# Shaping a minibinder for a DUF3221 protein

The target is a DUF3221 domain-containing protein from *Jeotgalibaca porci*. Its site consists mostly of loops, with a cluster of glutamates, a hydrophobic stretch carrying an arginine, and backbone available for hydrogen bonding. All structures and binding effects here are computed, and none has been measured.

Target sequence: MKKRLFILTLGVFFLTACANTTNDTSSEIAEGNILYTGTVAELNEESILMEGLEPVDADVAVIEEVVLLTAPLAELEVGDTLEVILVENAPMTRSLPPQIPGNSIVEVRIPSN

Starting binder, 86 residues: SDDDYDVDIEFKDKERNGKIRHYIIIEIKDKNSDDFLQIVFVYVDGKYELAYAVEGDDDNPYLNTDYPKVTLSSLDEIKEFVRNLQ

Here is the predicted structure of the unmutated complex.
């Protein structure tokens, strides 16, 4: 009796969880890293100018305009929204706009829809 | 506190997409070392918003994430903000 109830409950939860698990990957941000979102303003061979990086679920300031010193993803276009994961206290130049070296960028990805 | 630090405030304008952006760059530098704190504000829609902060030394500048989102309404408020940093 109890084994059959658990199996049926797990089956329903698994189906519901499978339908919902495609939505829950945002919790994978490692401790000490900060997720930002922003819009691509300019694409160059080895850099991406972002119109800004807005923190997601973190109480930190916006980065109003910043250059990511990393090669753009092949499918990327100006006006696209990107997710950018930075280490906390990422190296950053004092220029305007500031530049962040690629080895301090944990991930750049196109948001899931 | 203030005798140990040099404060520099610079105003810069940059044009992008036909729109002029007004920046206020505040740099506080230790007189006895290469240590600094740089705080940048941008003028947006009648207000000064903290754009970002950088700290460290001349060889190792890095993003300062300890500053929360800050919006100030006037240059007088920016001067008070700078005074409170010292």
């Amino acid at each position: 009796m109890k084994k059959r109830l658990f199996i049926l409950t797990l089956g329903v939860f698994f189906l519901t969880a499978c339908a919902n698990t495609t939505n829950d990957t945002s919790s994978e941000i490692a401790e000490g890293n900060i997720l930002y979102t922003g819009t691509v303003a300019e694409l160059n061979e080895e850099s991406i100018l972002m119109e800004g990086l807005e923190p997601v679920d973190a109480d930190v300031a916006v980065i109003e305009e910043v250059v990511l010193l990393t090669a753009p993803l092949a499918e990327l276009e100006v006006g696209d929204t990107l997710e950018v994961i930075l280490v906390e206290n990422a190296p950053m130049t004092r220029s305007l706009p500031p530049q962040i070296p690629g080895n301090s960028i944990v991930e750049v990805r196109i948001p899931s829809n | 506190s203030d005798d140990d630090y040099d404060v520099d405030i610079e105003f810069k304008d940059k044009e992008r997409n036909g729109k002029i952006r007004h920046y206020i760059i505040i740099e506080i530098k230790d007189k006895n070392s290469d240590d600094f704190l740089q705080i940048v504000f941008v003028y947006v829609d009648g207000k000064y918003e903290l754009a970002y902060a950088v700290e460290g030394d001349d060889d190792n500048p890095y993003l300062n994430t300890d500053y929360p989102k800050v919006t100030l309404s006037s240059l007088d408020e920016i001067k008070e903000f700078v005074r409170n940093l010292q």

At the outset, binder R16 and R21 face target E51, E64 and E65, while binder E27 and D58 pair with target R94. The binder's fourth and fifth strands hydrogen-bond to the target's backbone and cover its M92 and L96. Below, residues belong to the binder unless marked as the target's.

## The glutamate cluster and nearby loops

Is R16K + R21T likely to harm binding?

Prediction: Yes, likely harmful. On strand 1, lysine keeps R16's salt bridge to target E65 but lets go of target E51. On strand 2, threonine gives up R21's bridges to target E64 and E65, and the binder shifts. Poorer charge pairing is a plausible cause, and the starting design stays.

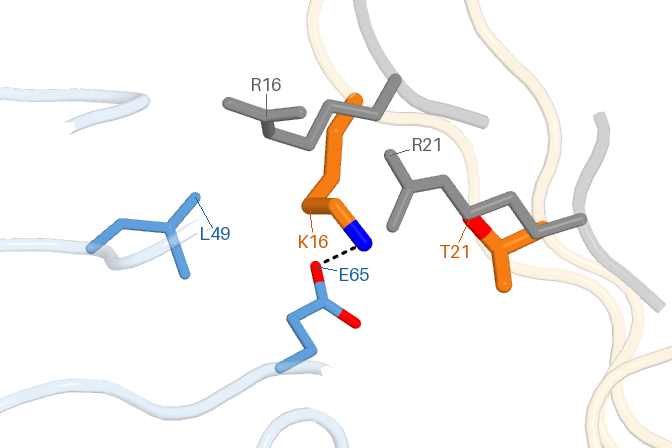
R16K + R21T near target L49 and E65, with the old binder overlaid on the new pose, old side chains gray, new ones orange and target residues blue. The close-ups each come from a single predicted structure, whose polar contacts are dashed; the text follows the consensus of the predictions, so the two can differ.

True or false: R16Y + T65F would boost affinity.

Prediction: False; expected affinity falls sharply. No reliable bound arrangement emerges, so we can only reason from the old contacts. Tyrosine lacks the charge that paired R16 with target E51 and E65, and phenylalanine may crowd the loop where T65 rested on target V60.

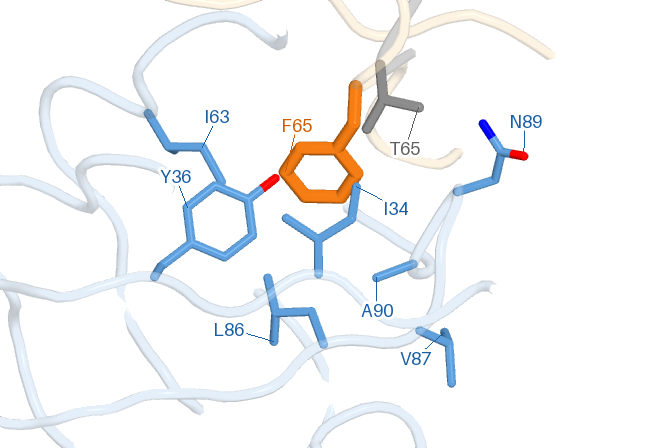
T65F overlaid on the earlier pose, near target I34, Y36 and I63.

## Around the target's M92 and R94

Would E27M + P61A make the binder better?

Prediction: Probably not; it looks worse. Methionine on strand 2 drops the salt bridge to target R94, and D58 loses its bridge too. On strand 5, alanine keeps the backbone hydrogen bond to target M92 but loses proline's packing against target M92 and R94. Either swap could loosen the hold on this loop.

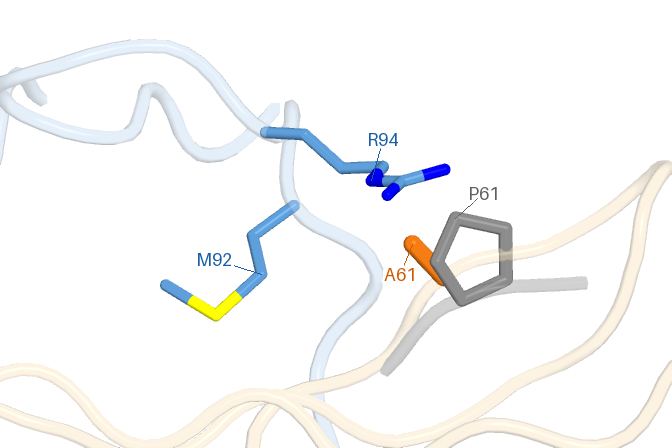
P61A beside target M92 and R94, with the old binder overlaid.

Is the K12Y + L63K variant a better binder than the best design so far?

Prediction: No, it is modelled as far poorer, with no dependable placement. K12 on strand 1 only grazed target L96, whereas L63 on strand 5 nestled against target I63 and M92. A charge among those hydrophobic groups may be costly, though the tyrosine could also contribute.

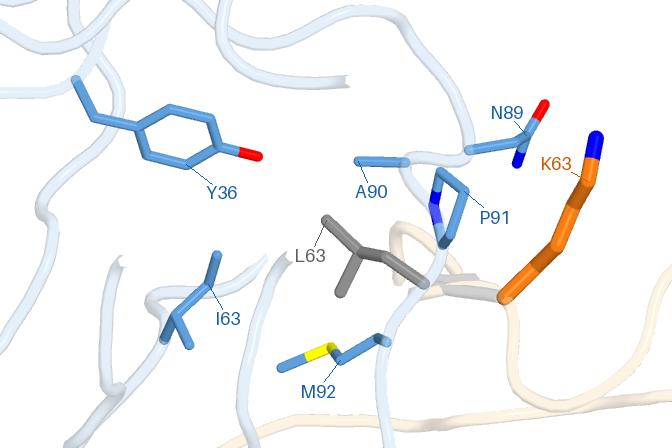
L63K overlaid on the earlier pose, near target I63 and M92.

## The paired backbones and their neighbours

Is A51L + L63F a favourable change for binding?

Prediction: No, likely unfavourable. Leucine on strand 4 preserves alanine's backbone bond and packing with target E64. Phenylalanine keeps L63's contacts and reaches further, to target V66, P98 and I100. However, Y52 loses its hold on target S95 and L96, suggesting that added bulk disturbs the neighbouring fit.

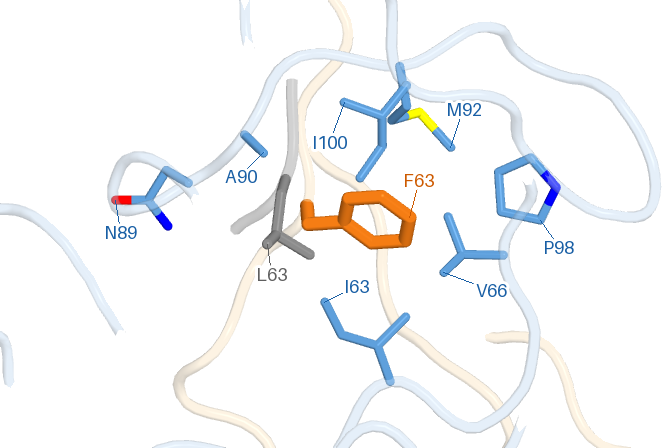
L63F among target I63, V66, M92, P98 and I100.

True or false: R16K + A51V strengthens binding.

Prediction: False; computed binding weakens. Lysine again retains target E65 and loses target E51. Valine touches target V62 and E64, but alanine's backbone bond is gone, and Y52 again parts from target S95 and L96. A branched side chain may fit poorly where the backbones meet.

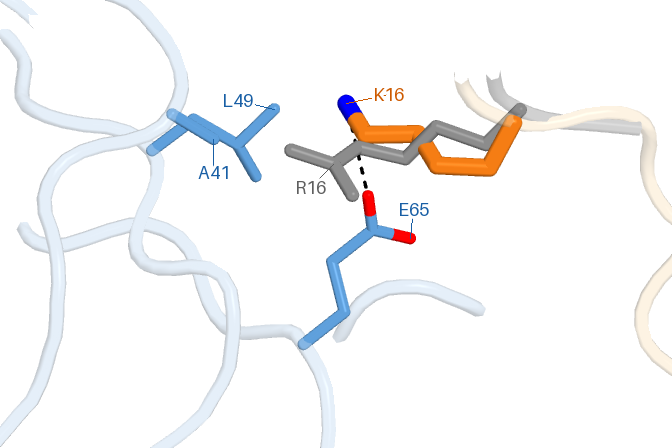
R16K near target A41, L49 and E65, with the old binder overlaid.

Is R16K + T65R likely to be harmful?

Prediction: Yes, likely very harmful. The binder cannot be placed with confidence. Lysine preserves the charge facing target E51 and E65 but shortens its reach, while arginine puts a long, charged chain where threonine met target V60. The other R16K variants suffer less, which casts suspicion on T65R without isolating it.

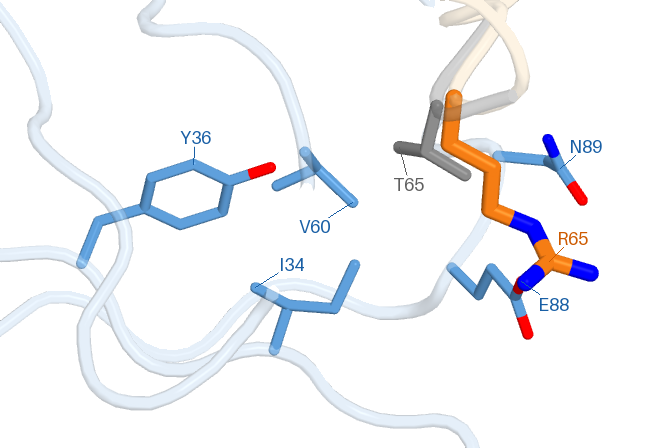
T65R overlaid on the earlier pose, near target Y36, V60 and E88.

True or false: R21N + P61Y would raise affinity.

Prediction: False; predicted affinity drops steeply, and no convincing complex forms. Neutral asparagine cannot replace R21's salt bridges to target E64 and E65. Tyrosine may also be too large for proline's place against target M92 and R94.

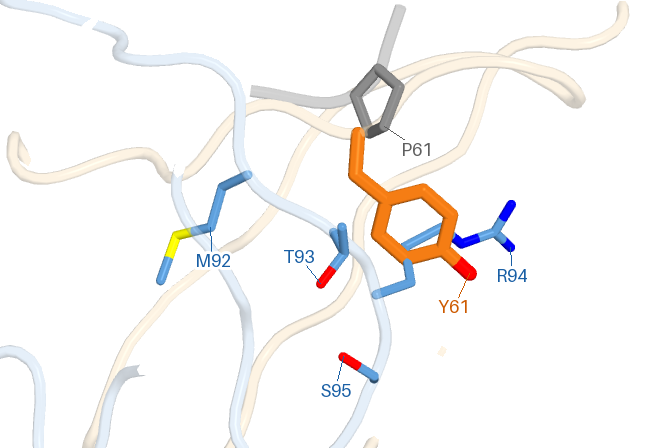
P61Y overlaid on the earlier pose, beside target M92, T93 and R94.

## The face of the binder's sheet

Would R21I + F36V improve the binder?

Prediction: Probably not; it looks unchanged. Isoleucine gives up R21's salt bridges and merely brushes target E65. On strand 3, valine still lies against target R94 and adds a backbone hydrogen bond to it, although E27's bridge disappears. Gains may offset losses, so R21 seems replaceable in this setting. Neither swap is kept.

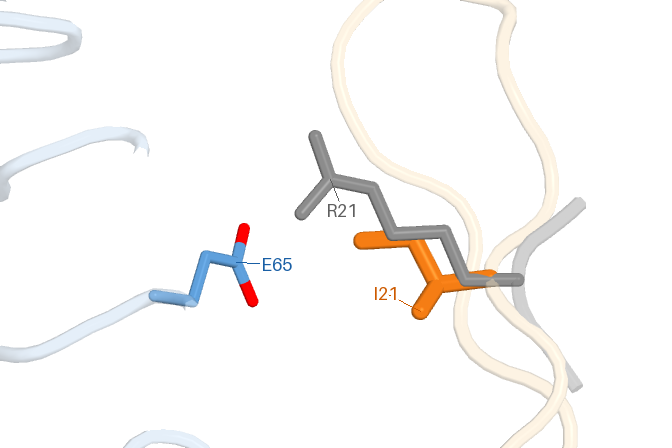
R21I beside target E65, with the old binder overlaid.

Does Y23R + Q38L give a better binder than the best design so far?

Prediction: No, a much poorer one is expected. On strand 2, arginine trades tyrosine's packing against target L96 for salt bridges to target E64 and E65. Position 38 on strand 3 only skims target R94 either way. K14 also stops packing against target L96, and A51 loses its backbone bond. New charge pairs apparently cannot repay these losses.

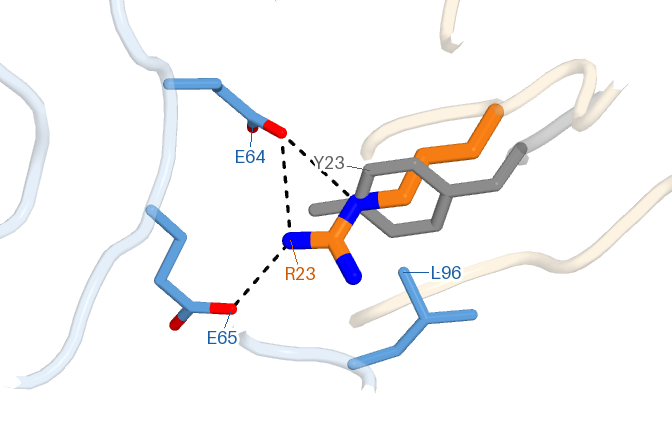
Y23R with target E64, E65 and L96.

Is N32Y + E49R favourable for binding?

Prediction: Yes, likely favourable. Loop position 32 makes no lasting contact before or after. On strand 4, E49 had no steady partner, but arginine lies against target E64 and forms a salt bridge with it. T65 also gains a backbone bond to target A61. Reversing a negative charge beside an acidic patch is the likelier explanation, though the swaps are not tested separately. Both are carried forward.

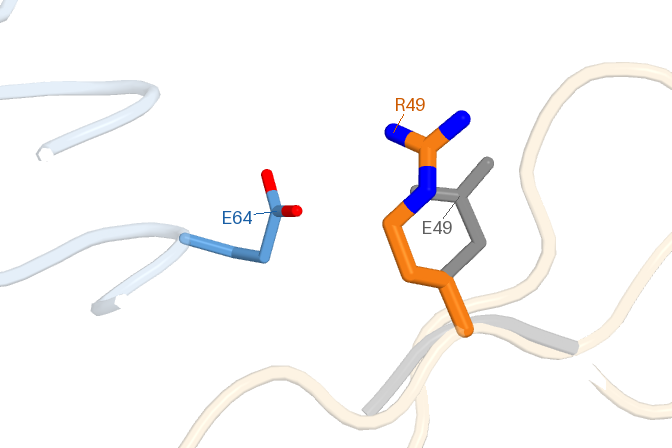
E49R beside target E64, with the old binder overlaid.

## The hydrophobic patch and its rim

True or false: Y52P + D66E strengthens binding.

Prediction: False; modelled binding is far weaker, with no trustworthy arrangement. Y52 covered target L96 and P98 and hydrogen-bonded to the backbone of target S95. Proline removes the aromatic ring and may distort strand 4. Loop residue D66 hardly reached target T9, making its conservative swap the lesser suspect.

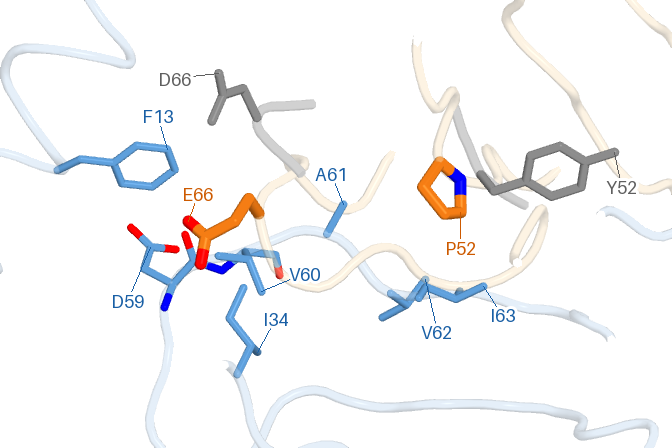
Y52P + D66E overlaid on the earlier pose, near target V60, V62 and I63.

Is L63D + Y67V likely to hurt binding?

Prediction: Yes, likely harmful. Aspartate keeps the contacts with target A90 and M92 and engages target N89, but leaves target I63. Loop position 67 remains at the fringe of target A61. The cost may come from placing a negative charge in partly hydrophobic surroundings.

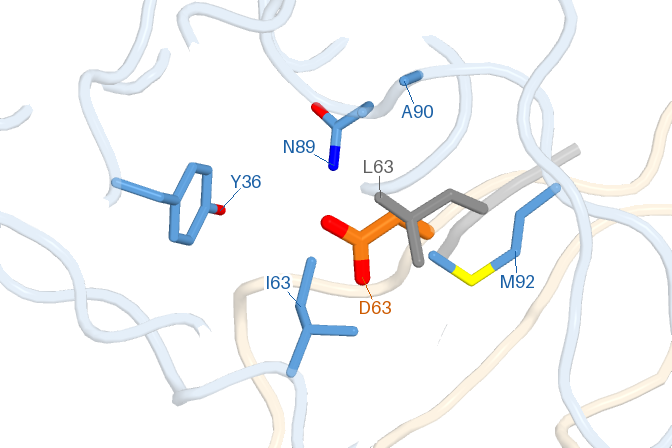
L63D among target I63, N89, A90 and M92.

True or false: P61W + D66F would boost affinity.

Prediction: False; expected affinity goes down. Tryptophan keeps the backbone bond to target M92 but no longer packs against it. Phenylalanine finds target L8 and T9, outside the main site. Meanwhile D58 loses its bridge to target R94, and T65 its bond to target A61. The peripheral gains seem insufficient to compensate.

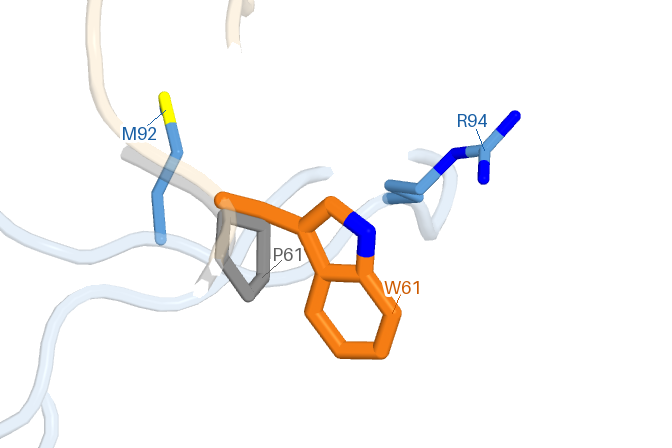
P61W beside target M92 and R94.

Would V40W + L85W make the binder better?

Prediction: Probably not; it looks far worse, and its position on the target is uncertain. V40 on strand 3 only brushed target L96, as L85 in the helix did target L5. Such faint contacts explain little, though bulky tryptophans could crowd the interface or the binder's own fold.

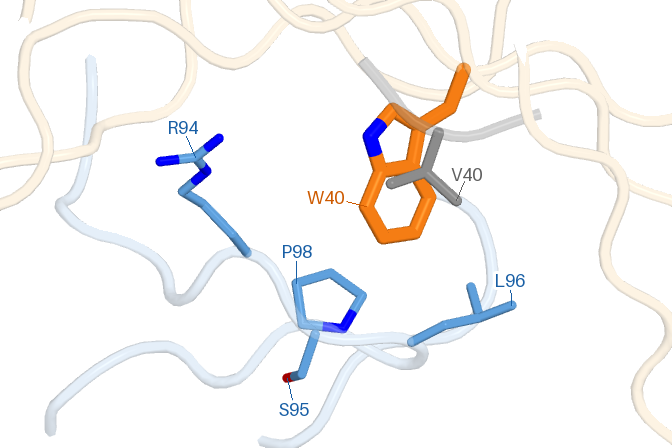
V40W near target R94, S95, L96 and P98.

Is the I25V + L63N variant better than the best design so far?

Prediction: Yes, it is modelled as the better binder. Position 25 on strand 2 stays in marginal contact with target L96. Asparagine leaves target I63, retains target A90 and M92, and adds a backbone hydrogen bond to target N89. Elsewhere, Q38 engages target R94 and P68 meets target D59. Aspartate made similar contacts at position 63, so neutrality may matter, although the accompanying swaps differ. Both swaps are kept.

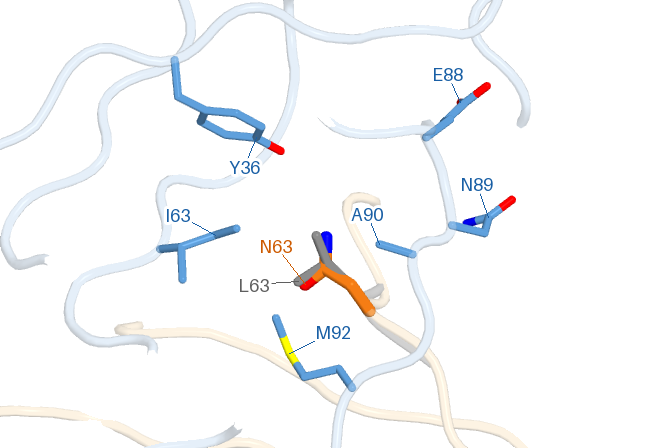
L63N among target I63, N89, A90 and M92.

## The whole interface

The best design overall carries I25V + N32Y + E49R + L63N and is predicted to be far better than the start, with a confidently modelled interface.

Final sequence: SDDDYDVDIEFKDKERNGKIRHYIVIEIKDKYSDDFLQIVFVYVDGKYRLAYAVEGDDDNPYNNTDYPKVTLSSLDEIKEFVRNLQ

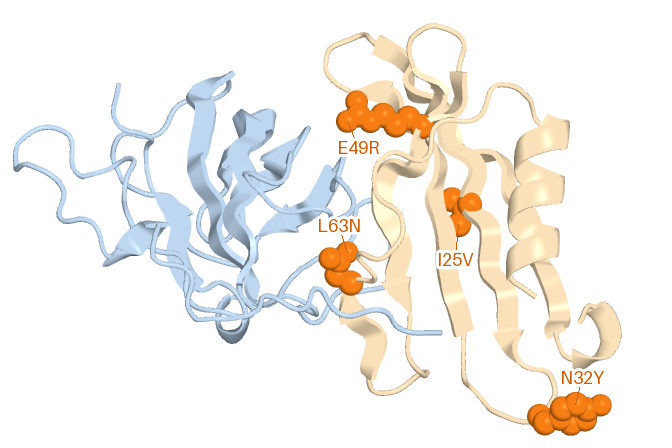
The final complex, with the target pale blue, the binder pale orange and side chains that differ from the start as orange spheres.

What does this target want? The predictions favour positive side chains facing its glutamates: binder R16 and R21 near target E51 and E65, and binder R49 near target E54 and E64. Around target R94, they favour the binder's acidic E27 and D58, supported by F36 and Q38.

They also favour aromatic Y23 and Y52 over target L96, alongside K14, and compact residues where the backbones pair: A51, P61, T65 and an uncharged N63. Because every swap comes with a partner, these preferences remain inferences. The predictions argue against bulk at those backbone contacts, charge at position 63, proline at 52, tryptophans at 40 and 85 together, and trading the packing around target L96 for extra salt bridges.